# Side-chain swaps in a nanobody against a helix-turn-helix protein

The target was a helix-turn-helix domain-containing protein from Bacilli.

Target sequence: MIGTHIRDLRSARQMSQDELGKLVNIDQTLISRVERNHRKVTVDELPKFAKALGVSTEDLLNGEKVSR

Starting nanobody, numbered sequentially along the chain: QVQLVETGGGLVQAGGSLRLSCAASGRTSDIQIMAWFRQAPGTEREFVALIFESGNTLYADSVKGRFVISRDNDKNMAYLQMNSLKSEDTAIYYCGARLRGSGPIYPLSPEGYYWGQGTQVTVSS

Modelled complex:
Amino acid sequence: MIGTHIRDLRSARQMSQDELGKLVNIDQTLISRVERNHRKVTVDELPKFAKALGVSTEDLLNGEKVSR
Amino acid sequence: QVQLVETGGGLVQAGGSLRLSCAASGRTSDIQIMAWFRQAPGTEREFVALIFESGNTLYADSVKGRFVISRDNDKNMAYLQMNSLKSEDTAIYYCGARLRGSGPIYPLSPEGYYWGQGTQVTVSS
């Protein structure tokens, strides 16, 4: 699941949800929902998460299809 | 506080396969990430693959589609299945473990990992 992958990568870098939110221009409370898979990551948001976490979009998807 | 022991290295022909194993002991309940890095003579230790305790994985571009990392949390083991080996894969392969709270260190960096002694993989052409 993309949300747990985002959480794993963020946590490993000891980055806060607020810090990630600033990098991807998404409010911290919505980051929390993304990480719990309660909010989908859009095709426009995916590259921002990948850049913020230092990985490719392919790495982040781990075989999942992109949501529009 | 974590000890790591690699096994499974050896000599193999190009196109062949090897499976590396890594046994962790010590503070194994605190392990967040298990990883494989490799180092050829005269180079820096480079990232190969990692696996989180959740099962999420990352791979270096050079090994995607050929290598598979897996983990047995009950046995504190990590494995690296290496297929379609190339001469460029020749290196010492190191198993690494990173504990929760190791600092704000990028997980694809070799910093912050406990290391095993390494196992030699040699791919002949």

All structures and binding effects described here were predicted by computation, not measured.

## 1. Asn56→Phe

Binder Asn56, in CDR2, lay against target His5 and hydrogen-bonded to Asp8. For Asn56→Phe, the prediction was a large improvement on the starting design.

The ring gave up that bond but touched target His5, Leu9 and Asn62, probably covering nonpolar surface that asparagine could not. Binder Gln32 and Gly101 also gained hydrogen bonds to target Ser11 and Gln14, respectively. This candidate became the parent sequence.

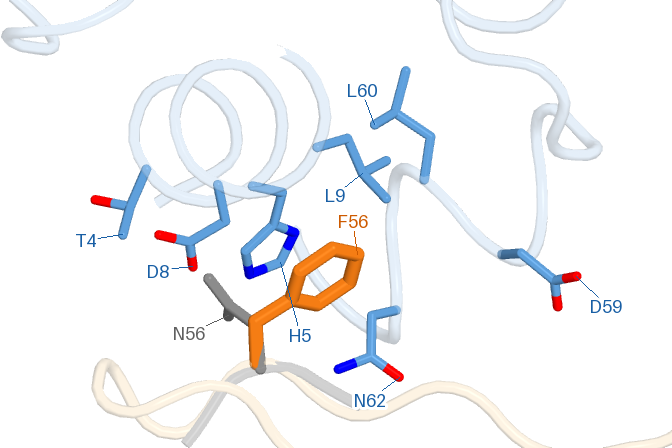
Asn56→Phe near target His5, Asp8, Leu9 and Asn62, with the old side chain gray, the new one orange and target residues blue. In every panel, a dashed line is a polar contact in that particular model; the text goes by what most predictions agree on, which may be fewer bonds.

## 2. Arg98→Val

In CDR3, Arg98 hydrogen-bonded to the backbone of target Ala12. With valine there, predicted binding appeared essentially unaffected.

Valine made no steady contact, but binder Ile105 gained a backbone hydrogen bond to target Ala12, perhaps compensating. The swap was not kept.

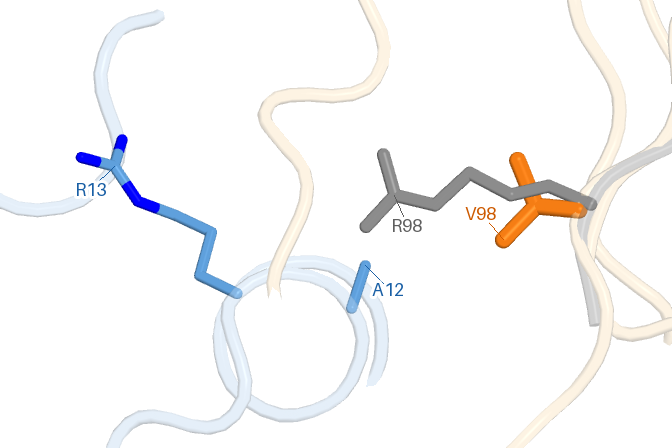
Arg98→Val beside target Ala12 and Arg13.

## 3. Ser54→Gly

Ser54, in CDR2, hydrogen-bonded to target Asp8. Computationally, the glycine candidate bound far less favorably than the parent sequence.

Glycine had no lasting contact with the target. Removing the hydroxyl likely deprived the carboxylate of a partner, and may also have loosened the loop.

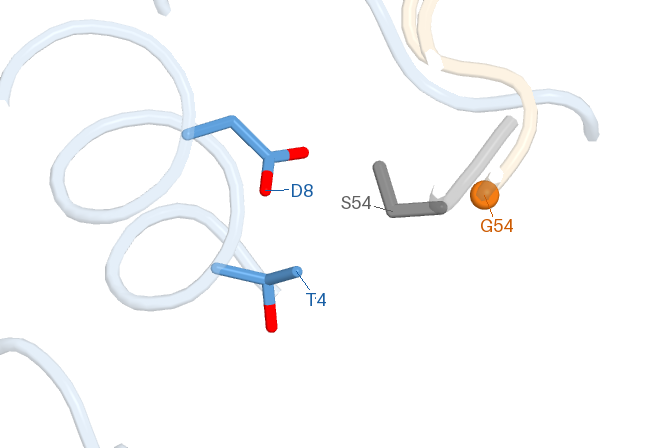
Ser54→Gly beside target Thr4 and Asp8.

## 4. Phe52→Glu and Gly101→Ile

Phe52, in CDR2, rested on target Asp8, Leu9 and Ala12, while the backbone of CDR3's Gly101 bonded to target Gln14. The predicted result of both swaps was a large regression.

No reliable binding arrangement emerged. Glutamate might be repelled by target Asp8, and isoleucine might strain the loop, but their effects could not be separated.

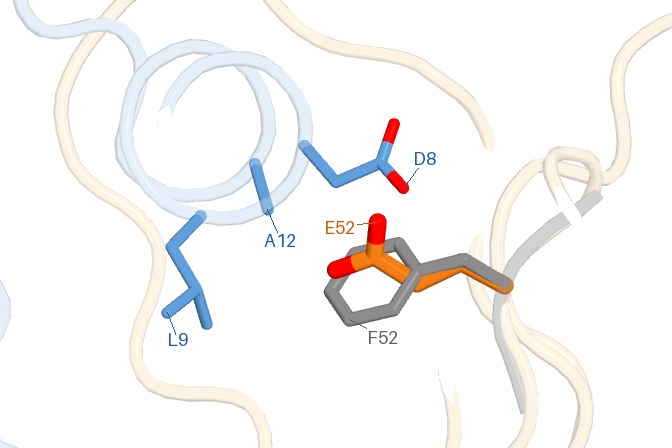
Phe52→Glu near target Asp8, Leu9 and Ala12, with the variant laid onto the earlier design's pose.

## 5. Phe52→Asp and Tyr106→Ser

This candidate replaced the same Phe52 along with CDR3's Tyr106, which touched target Gly54 and hydrogen-bonded to its backbone. In the presence of these swaps, modelled binding appeared greatly diminished.

The binder could not be placed with confidence. Losing two rings plausibly stripped away packing surface, though either swap could have been responsible.

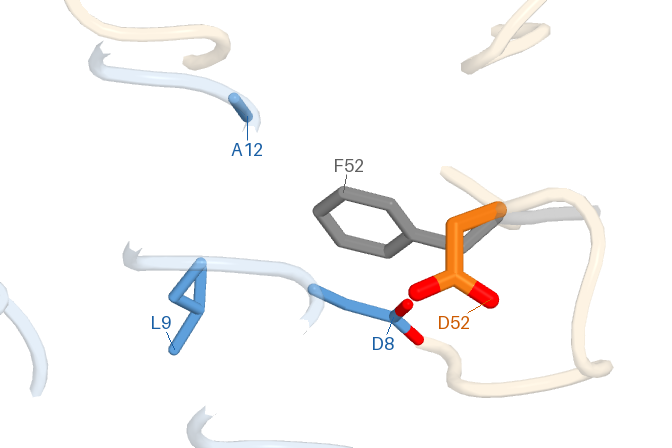
Phe52→Asp near target Asp8, Leu9 and Ala12, superposed on the earlier design's pose.

## 6. Thr57→Tyr and Tyr106→Phe

Thr57, in CDR2, hydrogen-bonded to target Asn62, and Tyr106 still met target Gly54. Computationally, this candidate bound favorably compared with the parent sequence.

Tyr57 lay against target Asn62 and Gly63, bonding to the former through its own backbone and to the latter's backbone. Phe106 lost the hydrogen bond but touched target Arg13 and Gly54, and binder Phe56 reached target Leu60. Broader packing may explain the gain. Both swaps were carried forward.

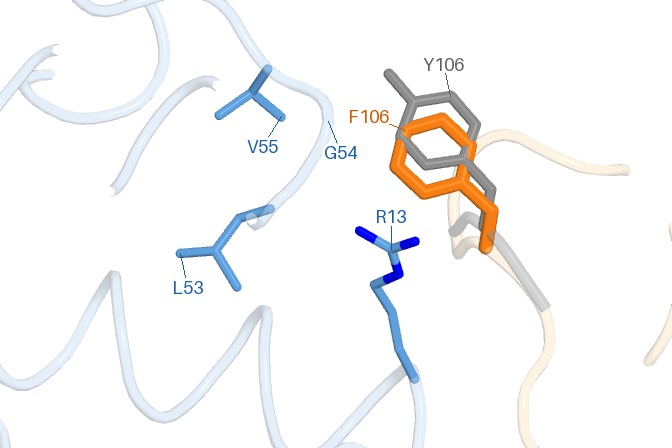
Tyr106→Phe among target Arg13, Leu53, Gly54 and Val55.

## 7. Leu58→Lys

Leu58, in CDR2, sat against target Asp59. Lysine there gave a large predicted regression.

The model found no convincing arrangement. Although lysine beside aspartate sounds attractive, binder Lys64 had been paired with target Asp59 in the starting design, and a second charge may have been a poor trade for leucine's nonpolar bulk.

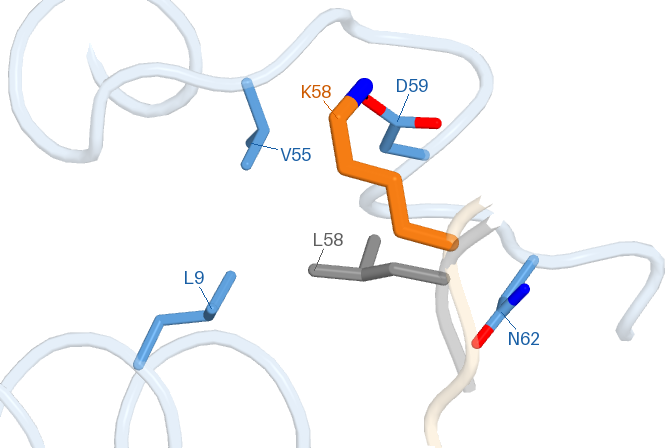
Leu58→Lys near target Leu9, Val55, Asp59 and Asn62.

## 8. Phe56→Tyr and Gly103→Ser

Phe56 contacted target His5, Leu9, Asp59, Leu60 and Asn62, while CDR3's Gly103 only grazed target Ala12, Arg13 and Gln14. With both swaps, predicted binding appeared enhanced.

Tyr56 kept most of the packing and added a hydrogen bond to the backbone of target Asp59, whereas Ser103 remained peripheral. The new bond was a plausible cause, but neither swap was tested alone. Both entered the parent sequence.

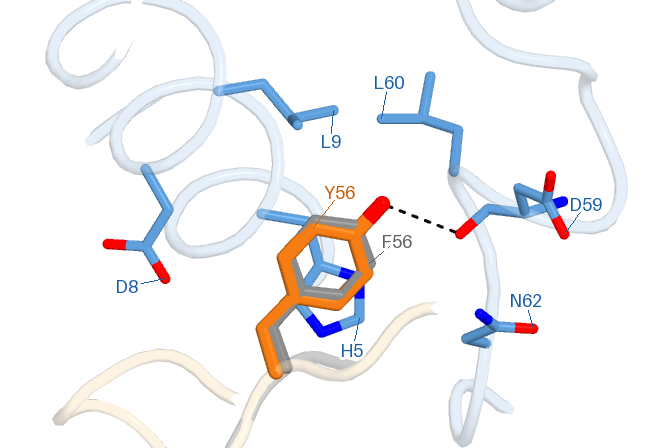
Phe56→Tyr among target His5, Leu9, Asp59, Leu60 and Asn62.

## 9. Tyr56→Arg and Leu58→His

Tyr56 held the contacts just described, and Leu58 still touched target Asp59. Computationally, the candidate carrying arginine and histidine bound far less favorably.

Its position on the target was uncertain. More polar side chains may have suited this partly nonpolar surface poorly.

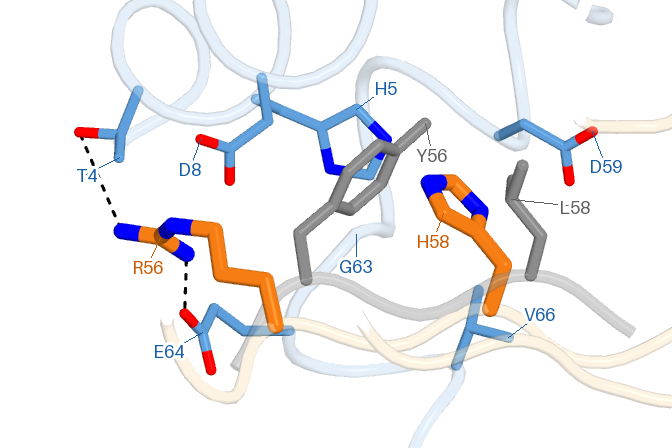
Tyr56→Arg and Leu58→His near target His5, Asp8 and Asp59.

## 10. Arg98→Val

In the current parent sequence, Arg98 only brushed target Ala12. The prediction for valine was a regression.

Valine again made no steady contact. Despite new backbone bonds from CDR3, binder Phe52, Tyr56 and Tyr57 lost interactions with target Ala12, Leu60 and Gly63, respectively. A swap that had been neutral earlier thus seemed to act indirectly, at a cost that depended on the surrounding sequence.

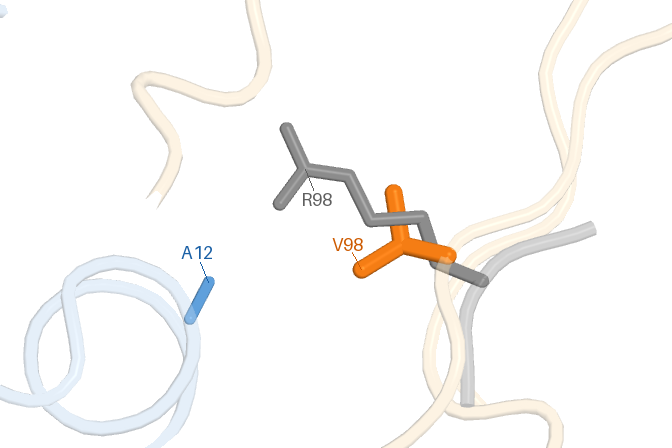
Arg98→Val beside target Ala12.

## 11. Ile105→Pro

Ile105, in CDR3, made only glancing contact with target Ala12. In the presence of proline, modelled binding appeared greatly diminished.

Proline just skimmed target Arg13, so contacts did not explain the drop. Its ring restricts the backbone and removes the amide hydrogen, which may have distorted the loop.

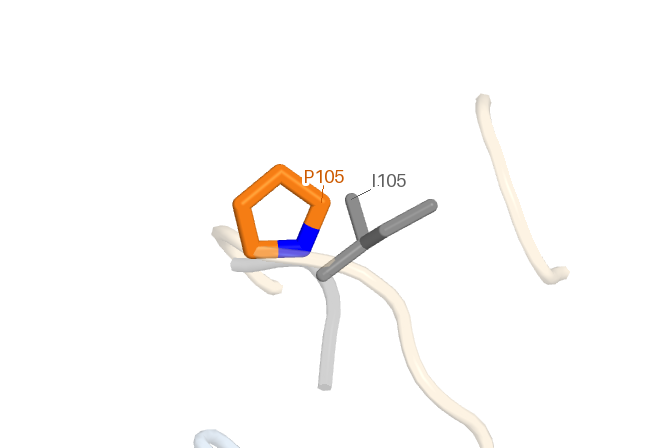
Ile105→Pro, with no target residue close enough to be drawn.

## 12. Tyr57→Asp and Phe106→Asp

Tyr57 engaged target Asn62 and Gly63, and Phe106 lay on target Arg13, Gly54 and Val55. Computationally, the double-aspartate candidate bound comparably to the parent sequence.

Asp57 hydrogen-bonded to target Asn62, and Asp106 formed a salt bridge with target Arg13. These polar interactions may have offset the lost ring packing. The parent sequence was retained.

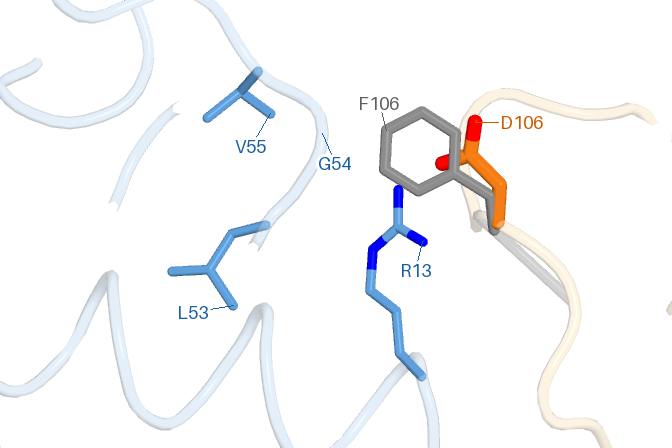
Phe106→Asp near target Arg13, Gly54 and Val55.

## 13. Ser54→Asn and Ile105→Pro

Ser54 supplied its hydrogen bond to target Asp8, and Ile105 grazed target Ala12. Swapping both produced a large predicted regression.

No dependable arrangement was found. Because the proline had been damaging alone, this candidate said little about asparagine.

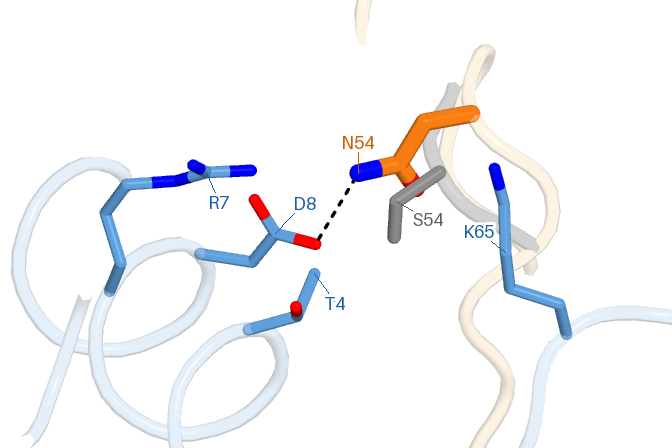
Ser54→Asn near target Thr4, Arg7 and Asp8.

## 14. Phe52→Tyr

Phe52 covered target Asp8, Leu9 and Ala12. With tyrosine there, predicted binding appeared greatly diminished.

One added hydroxyl left the model unable to settle on a complex. The ring probably occupied a snug site with no room or partner for a polar group, consistent with the earlier acidic candidates.

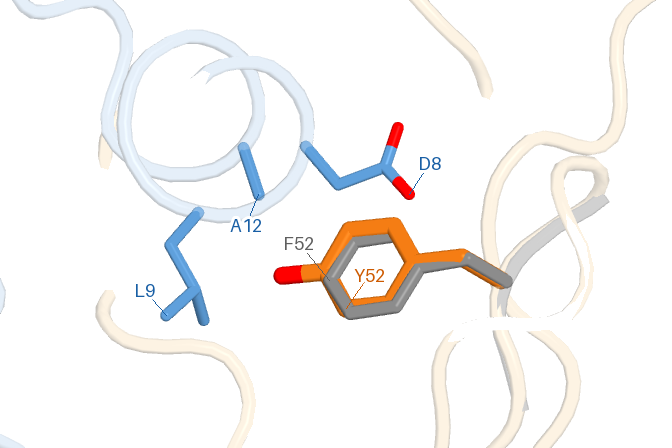
Phe52→Tyr near target Asp8, Leu9 and Ala12, overlaid on the earlier design's pose.

## 15. Pro104→His

Pro104, in CDR3, leaned on target Gln14. Computationally, the histidine candidate bound about as well as the parent sequence.

Histidine made the same contact, suggesting a tolerant position. The swap was not adopted.

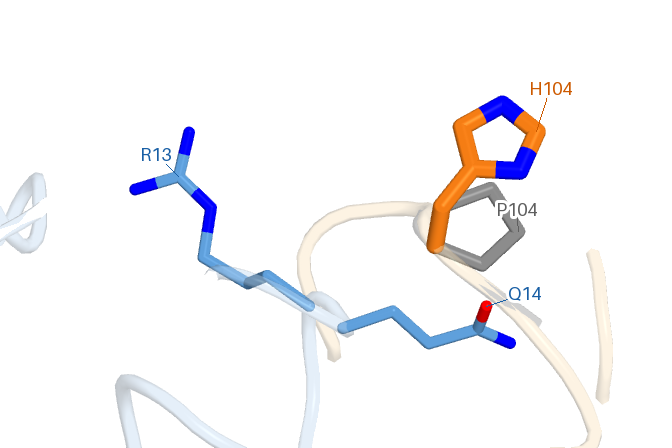
Pro104→His beside target Arg13 and Gln14.

## 16. Tyr56→Asn and Pro107→Tyr

Tyr56 spanned target His5, Leu9, Leu60 and Asn62 and bonded to Asp59's backbone, while CDR3's Pro107 lightly touched target Ala12 and Arg13. The predicted result was a large regression.

Asn56 reverted to its original contacts with target His5 and Asp8. Tyr107 touched target Leu9, Ala12, Arg13 and Val55 and bonded to Leu53's backbone. Those additions apparently could not replace the ring at 56, although Tyr107 may have carried its own cost.

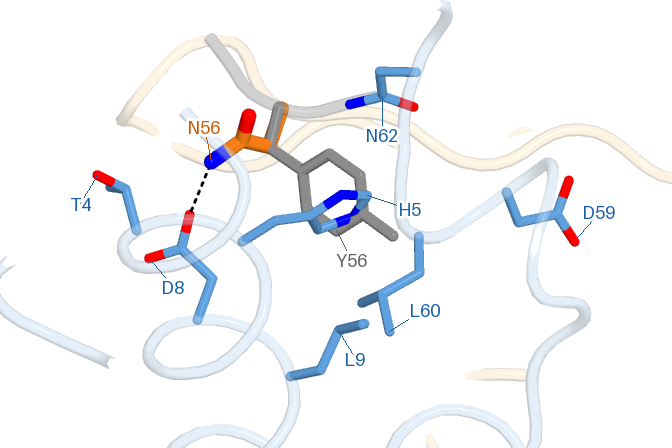
Tyr56→Asn near target His5, Asp8, Leu9 and Leu60.

## What the predictions favored

Candidate 8 was the best overall, with far better predicted binding than the start and a confidently modelled interface. It carried Asn56→Tyr, Thr57→Tyr, Gly103→Ser and Tyr106→Phe.

Final sequence: QVQLVETGGGLVQAGGSLRLSCAASGRTSDIQIMAWFRQAPGTEREFVALIFESGYYLYADSVKGRFVISRDNDKNMAYLQMNSLKSEDTAIYYCGARLRGSSPIFPLSPEGYYWGQGTQVTVSS

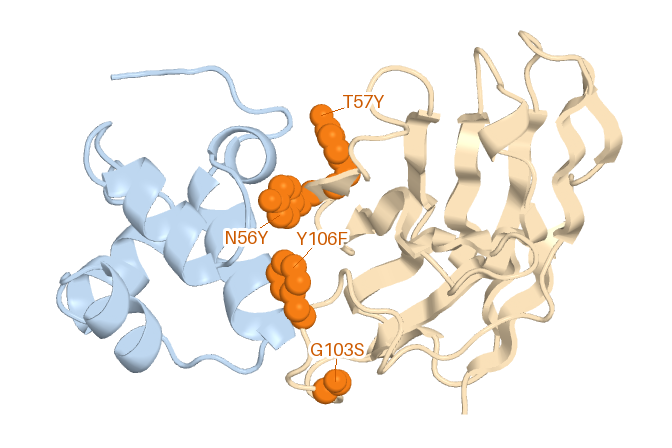
The final complex, with the target pale blue, the binder pale orange and side chains that differ from the start as orange spheres.

The predictions favored an interface centered on CDR2: phenylalanine at binder position 52 over target Leu9 and Ala12, serine at 54 bonding to target Asp8, an aromatic ring at 56 reaching target His5, Leu9 and Leu60, and leucine at 58 against target Asp59. Binder Lys64 added a salt bridge to that aspartate.

There was more freedom elsewhere. Binder positions 57 and 106, facing target Asn62 and Arg13, accepted either two rings or two aspartates, and 104 accepted proline or histidine. The predictions argued against a polar group at 52, glycine at 54, lysine at 58, proline at 105 and, in the best design, valine at 98, even though those last two positions hardly touched the target.